# Substitutions in a minibinder against hypoxanthine phosphoribosyltransferase

The target is hypoxanthine phosphoribosyltransferase: MEHGIERVLISEQEIEAVVARLGREITAAYQSVEQLDLVVVGLLRGSFMFMADLVRQIKLPMVVDFLTVSSYGAGTVSSGNVKVVMDLDQSIEGKDILMVEDIIDTGHTFNKIIGLIRHRRPRSLKICTFLSKPSRRLVEVPIDFCGLTIPDEFACGYGLDHAQKYRNLPYVGVLEPALIKGQ

The starting binder is: VTDFRSLSLPELILLAALPARDPRNMEAYLRGLDAYEAGRKDEARAIFEELLERFADDPDFRRRYR

Predicted complex (target, then binder):
Amino acid sequence: MEHGIERVLISEQEIEAVVARLGREITAAYQSVEQLDLVVVGLLRGSFMFMADLVRQIKLPMVVDFLTVSSYGAGTVSSGNVKVVMDLDQSIEGKDILMVEDIIDTGHTFNKIIGLIRHRRPRSLKICTFLSKPSRRLVEVPIDFCGLTIPDEFACGYGLDHAQKYRNLPYVGVLEPALIKGQ
Amino acid sequence: VTDFRSLSLPELILLAALPARDPRNMEAYLRGLDAYEAGRKDEARAIFEELLERFADDPDFRRRYR
Repeated sequence: MEHGIERVLISEQEIEAVVARLGREITAAYQSVEQLDLVVVGLLRGSFMFMADLVRQIKLPMVVDFLTVSSYGAGTVSSGNVKVVMDLDQSIEGKDILMVEDIIDTGHTFNKIIGLIRHRRPRSLKICTFLSKPSRRLVEVPIDFCGLTIPDEFACGYGLDHAQKYRNLPYVGVLEPALIKGQ
Repeated sequence: VTDFRSLSLPELILLAALPARDPRNMEAYLRGLDAYEAGRKDEARAIFEELLERFADDPDFRRRYR
């Protein structure tokens, strides 16, 4: 067990199985789309590891891209203000967009991102998340592909961090309560 | 030897995630992301390419990304 991790929440083997399932579901959802123009968009940073594994399980031609947003002007409370820090490389108008997120808890920030993407008029927009915390949900988010629902625990690993640590863990662990800073 | 110069920066970010699973490489990967998020794309590309070049001859890496 990695130091500072109370227990394993999702094992490496479980992650592999979940990612494979999601890949099959996404492939099936798009395989009948005529003239598919798929762009798979990850939200940095937490999604990078999930995204890397997921795209290898989607058996469709695609372009990959990343979007980085910040709420720096919002303090610790989600104010609904979202600033694009690093935007997509290309226009998504008329294209088929799959947004990929590592975890959706309250849904506030992600819902605003969905709105920003919709204003760019893609042909279609679907949402994939590795993890969902419905107990923390404050705003409905249309999730089309959900990996796992998890309890209200402080999860880290597989791209998810605490103070920039644990991202490299091949599993999702629960952080020891003594290590959780504020909030 | 793979020519990483033909890959887009998002493709490099995804490919470099594999060697970054080793904690010895994670710090370099995060510096690449810092540069990318700051808009310093040439610096980010150089960081990711250097990271990938160090692992280009690793048989396990090549097998997974061929």

All structures and binding effects here are computed, not measured.

## Glu11Arg and Leu30Met

With arginine in place of Glu11 and methionine in place of Leu30, the binder is predicted to bind more tightly. Both original residues only graze the target. On helix 1, Arg11 now hydrogen-bonds to the backbone of target Met62, and on helix 2, the flexible Met30 lies against target Arg45 and Arg167. Either could explain the gain. This mutant becomes the template, the design on which further substitutions are made.

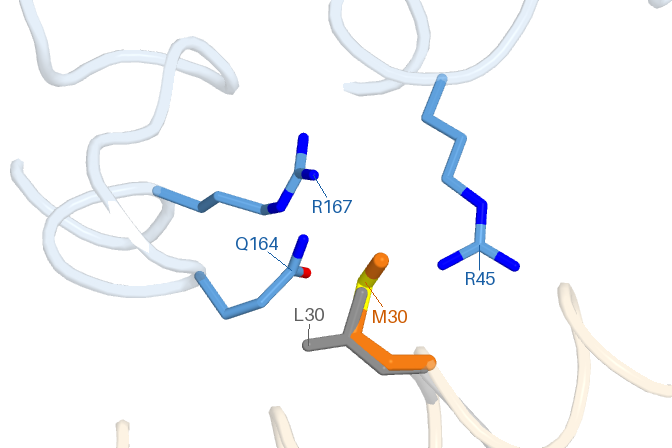
Methionine (orange) in place of Leu30 (gray), with target Arg45, Gln164 and Arg167 (blue). Dashes in these pictures mark polar contacts in a single prediction; the text counts only contacts that most of the models share.

## Leu14Phe and Tyr36Trp

The computed effect of phenylalanine in place of Leu14 and tryptophan in place of Tyr36 is negative. Trp36 adds contacts with target Phe66 and Thr68, but Phe14 loses target Met51, and binder Arg11 loses its hydrogen bond. A ring may be too bulky for the nonpolar site that leucine fills.

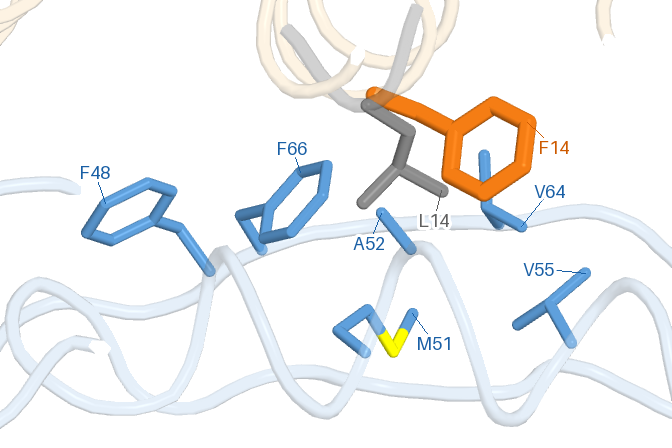
Phenylalanine in place of Leu14, with target Met51, Ala52, Val64 and Phe66.

## Asp34Glu and Tyr65Phe

As for glutamate in place of Asp34 and phenylalanine in place of Tyr65, the mutant is predicted to bind much like the template, which stays. Position 34 gives up its salt bridge to target Arg45, and position 65, on helix 4, leaves target Arg56. Neither contact seems essential.

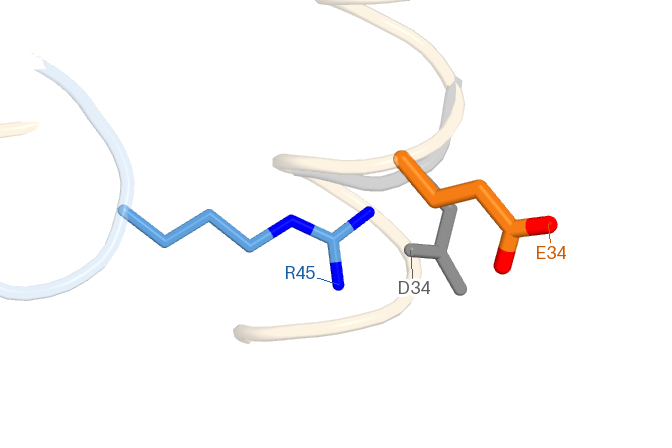
Glutamate in place of Asp34, with target Arg45.

## Leu14Asn, Asp34Glu and Glu37Gln

The prediction for asparagine in place of Leu14, glutamate in place of Asp34 and glutamine in place of Glu37 is strongly unfavorable. The mutant cannot be placed reliably on the target. Plausibly, a polar amide suits leucine's greasy site poorly, while the other substitutions undermine both salt bridges to target Arg45.

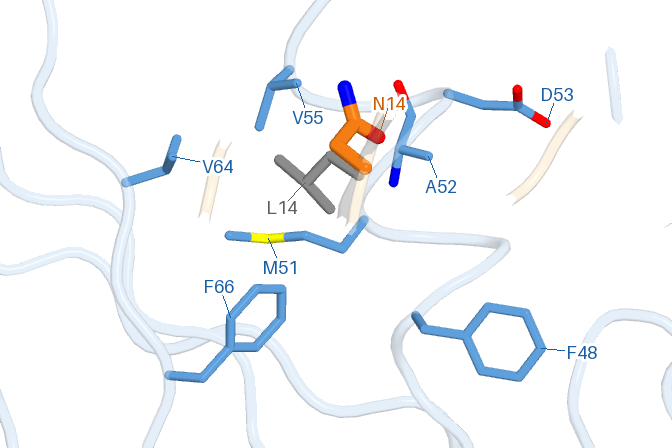
Asparagine in place of Leu14, overlaid on the template's pose, with target Met51, Ala52 and Phe66.

## Arg21Gln, Asp34Asn and Arg64Lys

Given glutamine in place of Arg21, asparagine in place of Asp34 and lysine in place of Arg64, the binder's hold is expected to loosen. The neutral amides forfeit salt bridges to target Asp53 and Arg45, although Asn34 hydrogen-bonds to the latter. Lys64 stays near the like-charged target Arg56 but lacks the earlier backbone hydrogen bond. Lost charge pairing may contribute.

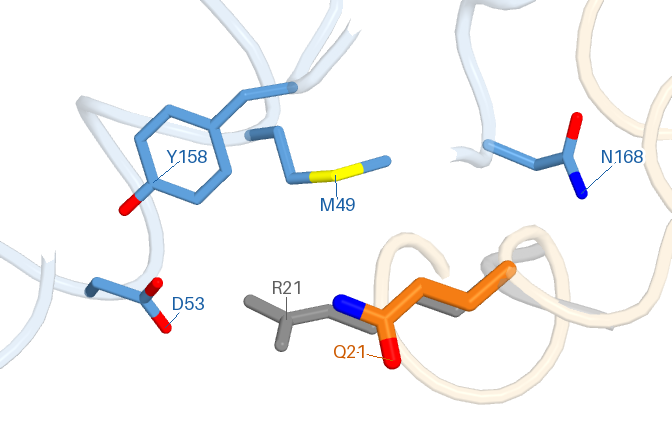
Glutamine in place of Arg21, with target Met49 and Asp53.

## Leu14Val and Arg21Lys

With valine in place of Leu14 and lysine in place of Arg21, predicted binding is about as tight, and the template is unchanged. Lysine preserves the salt bridge to target Asp53. Valine reaches less of the target but still meets its Ala52 and Phe66. Keeping each position's chemical character apparently suffices.

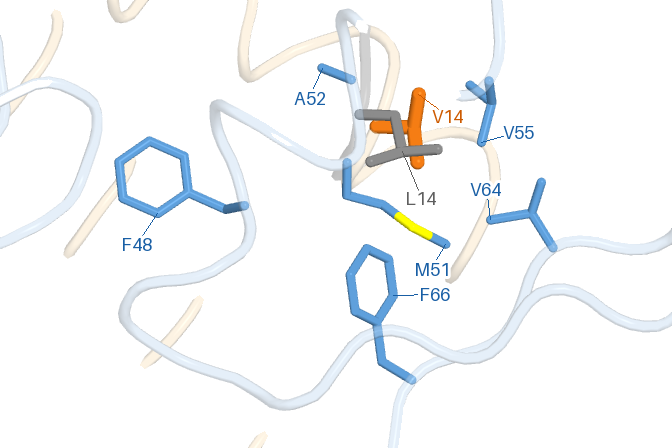
Valine in place of Leu14, with target Ala52, Val64 and Phe66.

## Tyr36Trp and Tyr65Gln

The modelled effect of tryptophan in place of Tyr36 and glutamine in place of Tyr65 is neutral, so neither is kept. The larger ring extends to target Phe66, Leu67 and Thr68, but Gln65 leaves target Arg56 and binder Arg11 loses its hydrogen bond. Gains and losses may cancel.

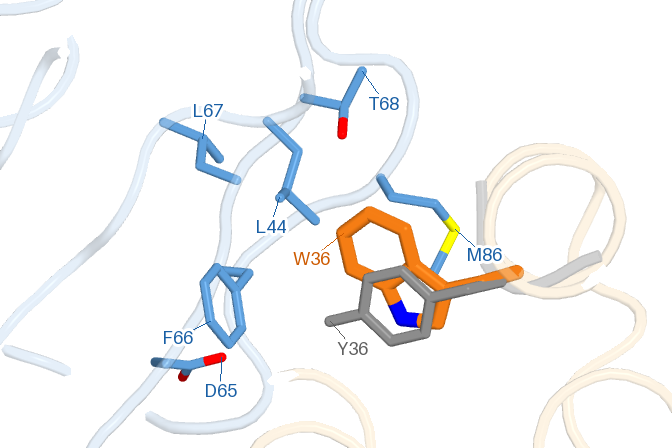
Tryptophan in place of Tyr36, with target Leu44, Phe66, Leu67, Thr68 and Met86.

## Tyr29Thr

Turning to threonine in place of Tyr29, the mutant is predicted to bind more tightly and becomes the template. Either side chain touches target Phe48, but the smaller one may let helix 1 settle differently. Binder Ile13 now reaches target Phe48, binder Ala17 meets target Met49, and binder Arg21 forms a salt bridge with target Glu12.

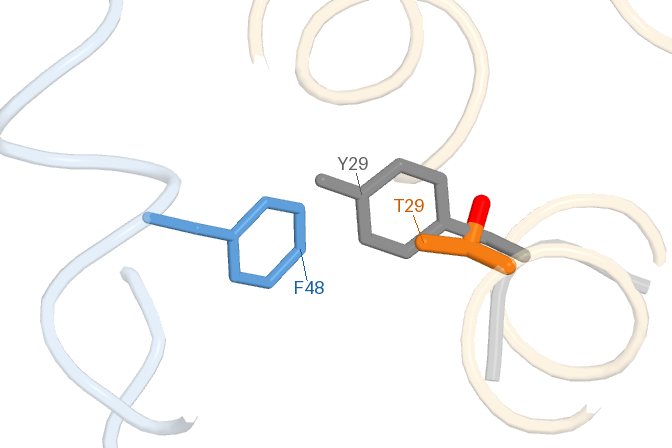
Threonine in place of Tyr29, with target Phe48.

## Pro10Lys, Ile13Phe and Arg21Trp

Lysine in place of Pro10, phenylalanine in place of Ile13 and tryptophan in place of Arg21 are together computed to be highly unfavorable. No trustworthy bound arrangement emerges. In the template, Pro10 rests on the target strand from Val64 to Phe66, and Ile13 on target Phe48 and Phe66. Larger residues may crowd this surface, and tryptophan cannot form the salt bridge with target Glu12.

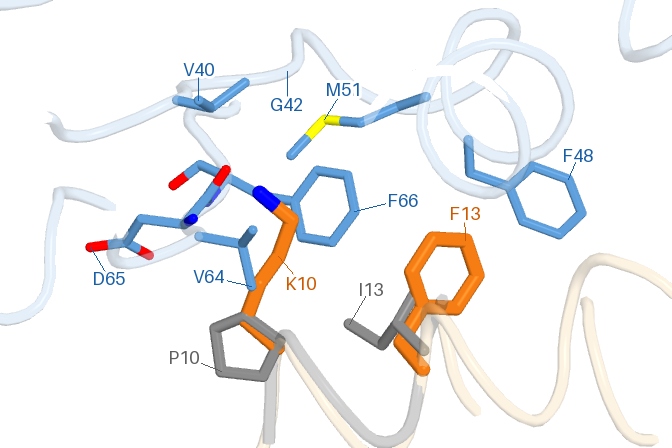
Lysine in place of Pro10 and phenylalanine in place of Ile13, overlaid on the template's pose, with target Phe48, Val64 and Phe66.

## Glu27Ala, Phe55His and Asp60Glu

Provided the binder has alanine in place of Glu27, histidine in place of Phe55 and glutamate in place of Asp60, its hold is expected to tighten. None of these positions, on helices 2, 3 and 4, touches the target steadily before or after. The benefit may be indirect, since binder Arg64 gains a salt bridge to target Asp53 and leans on target Arg56. All three enter the template.

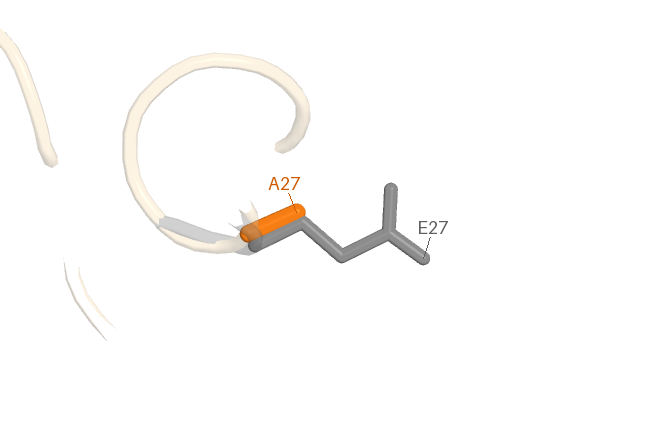
Alanine in place of Glu27, with no target residue near enough to show.

## Arg21Ile

With isoleucine in place of Arg21, the binder is predicted to bind less tightly. The backbone hydrogen bond to target Asn168 survives, but the salt bridge to target Glu12 disappears, as does that between binder Arg64 and target Asp53. This lone substitution suggests that positive charge matters here.

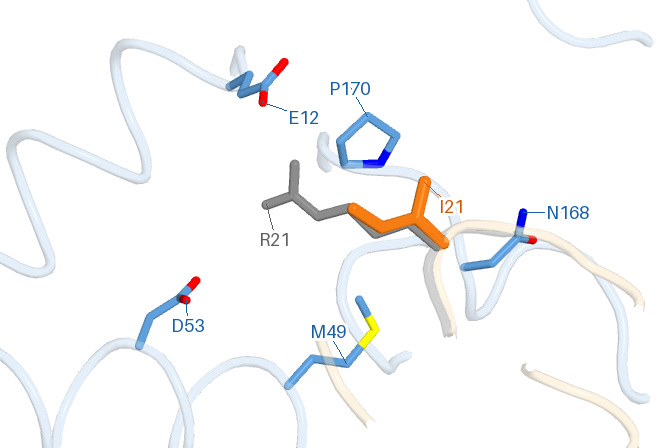
Isoleucine in place of Arg21, with target Glu12, Asp53 and Asn168.

## Arg24Gln and Tyr36Phe

The computed effect of glutamine in place of Arg24 and phenylalanine in place of Tyr36 is neutral, and the template stands. Position 24 makes no lasting target contact either way. Both rings at 36 lie against target Leu44 and Met86, so the hydroxyl seems dispensable.

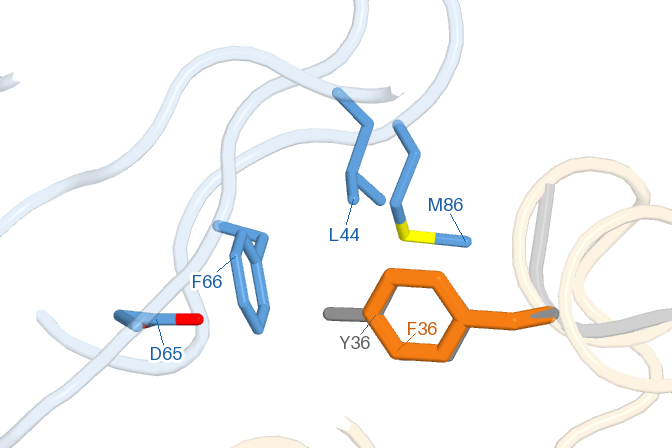
Phenylalanine in place of Tyr36, with target Leu44 and Met86.

## Leu15Met and Tyr36Phe

As for methionine in place of Leu15 and phenylalanine in place of Tyr36, predicted binding is tighter, and both join the template. Neither residue at 15 engages the target steadily, and Phe36 keeps tyrosine's partners, so the contacts do not explain the gain.

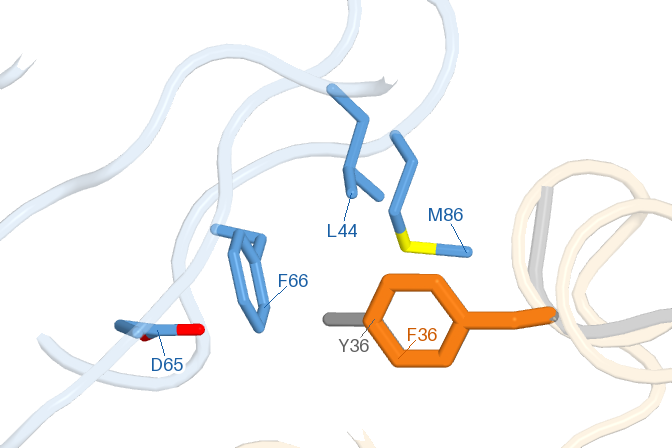
Phenylalanine in place of Tyr36, with target Leu44, Phe66 and Met86.

## Leu14Ala, Met30His and Tyr65Arg

The prediction for alanine in place of Leu14, histidine in place of Met30 and arginine in place of Tyr65 is very unfavorable. Ala14 retains only target Ala52. His30 leaves target Phe48 and hydrogen-bonds to target Gln164 and Arg167, while Arg65 loses target Arg56. The new polar contacts probably cannot repay the lost nonpolar packing.

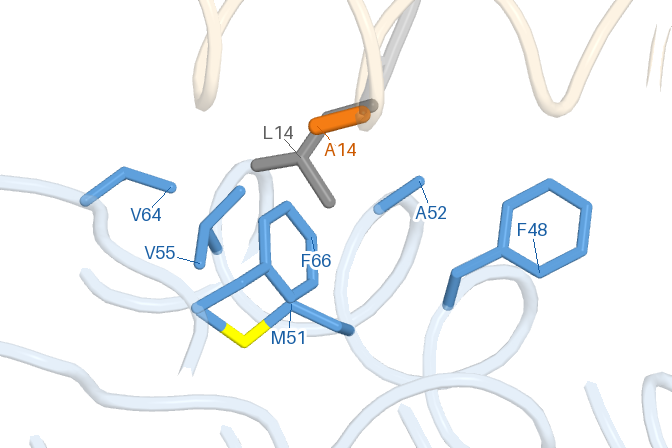
Alanine in place of Leu14, with target Met51, Ala52, Val64 and Phe66.

## Met30Leu and Phe36Tyr

Given leucine in place of Met30 and tyrosine in place of Phe36, the binder's hold is expected to stay about the same. Leu30 loses target Phe48 and only brushes target Arg167, while Tyr36 keeps the ring's contacts. Methionine's extra packing thus seems optional, though the template retains both Met30 and Phe36.

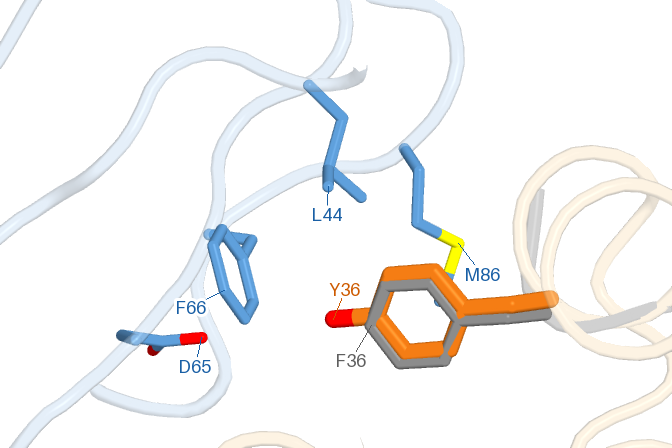
Tyrosine in place of Phe36, with target Leu44 and Met86.

## Arg11Ile and Tyr65Gln

With isoleucine in place of Arg11 and glutamine in place of Tyr65, the binder is predicted to bind far less tightly. Ile11 still touches target Val64, but binder positions 64 and 65 both stop packing against target Arg56. Gln65 is tolerated alongside Trp36 in an earlier template, which casts suspicion on Ile11, though the contacts do not account for so large a loss.

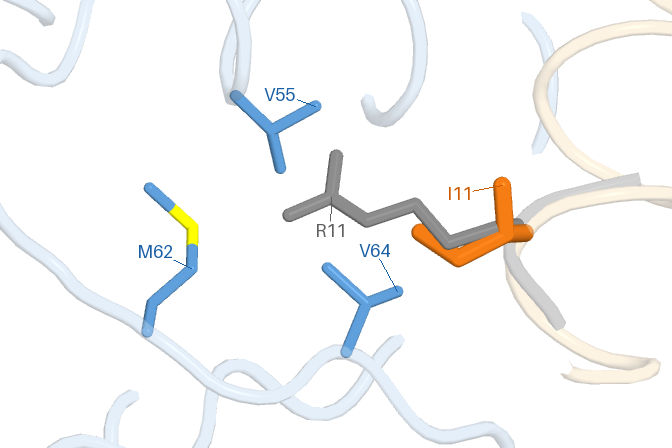
Isoleucine in place of Arg11, with target Val55, Met62 and Val64.

## Met30Glu and Asp34Glu

The modelled effect of glutamate in place of both Met30 and Asp34 is strongly negative. Glu30 gains salt bridges to target Arg45 and Arg167, but Glu34 loses its own, and binder positions 26 and 30 both leave target Phe48. Stripping water from a carboxylate beside this aromatic patch may cost more than the pairing returns.

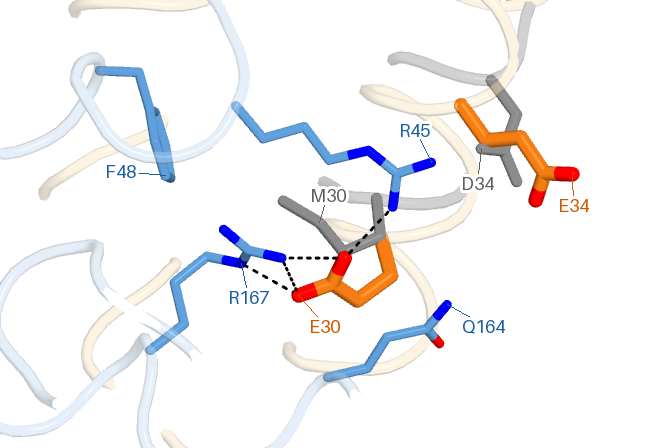
Glutamate in place of Met30 and Asp34, with target Arg45, Phe48 and Arg167.

## The final design

The best design is the template formed by adding Met15 and Phe36: VTDFRSLSLPRLILMAALPARDPRNMAATMRGLDAFEAGRKDEARAIFEELLERHADDPEFRRRYR

It also carries Arg11, Ala27, Thr29, Met30, His55 and Glu60. It is predicted to bind far better than the starting binder, through a confidently modelled interface.

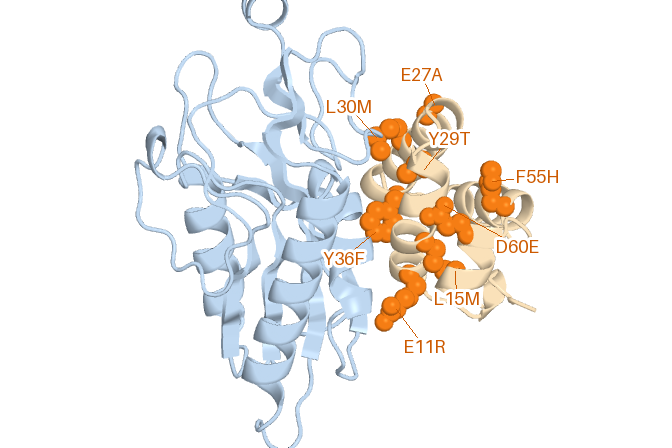
The final complex, with the target pale blue, the binder pale orange and the substituted side chains as orange spheres.

## What this target wants from a binder

The predictions favor a nonpolar core. Binder Pro10, Ile13, Leu14 and Ala17 cover the surface around target Phe48, Ala52, Val64 and Phe66, while binder Met26, Thr29 and Met30 gather at target Phe48. Position 14 appears to suit leucine or valine, position 29 prefers threonine to tyrosine, and position 30 accepts methionine or leucine. Binder Leu33 and an aromatic ring at 36 cover target Leu44.

Around this core, the predictions favor complementary charges, most clearly a positive side chain at binder position 21, near target Glu12. The best design also pairs its Asp34 and Glu37 with target Arg45, its Lys41 with target Asp89, and its Arg64 with target Asp53.

The predictions argue against removing the charge at binder position 21. More tentatively, because these substitutions come in combinations, they disfavor tiny, polar or aromatic residues at 14, polar or charged ones at 30, added bulk at 10 and 13, and isoleucine in place of Arg11.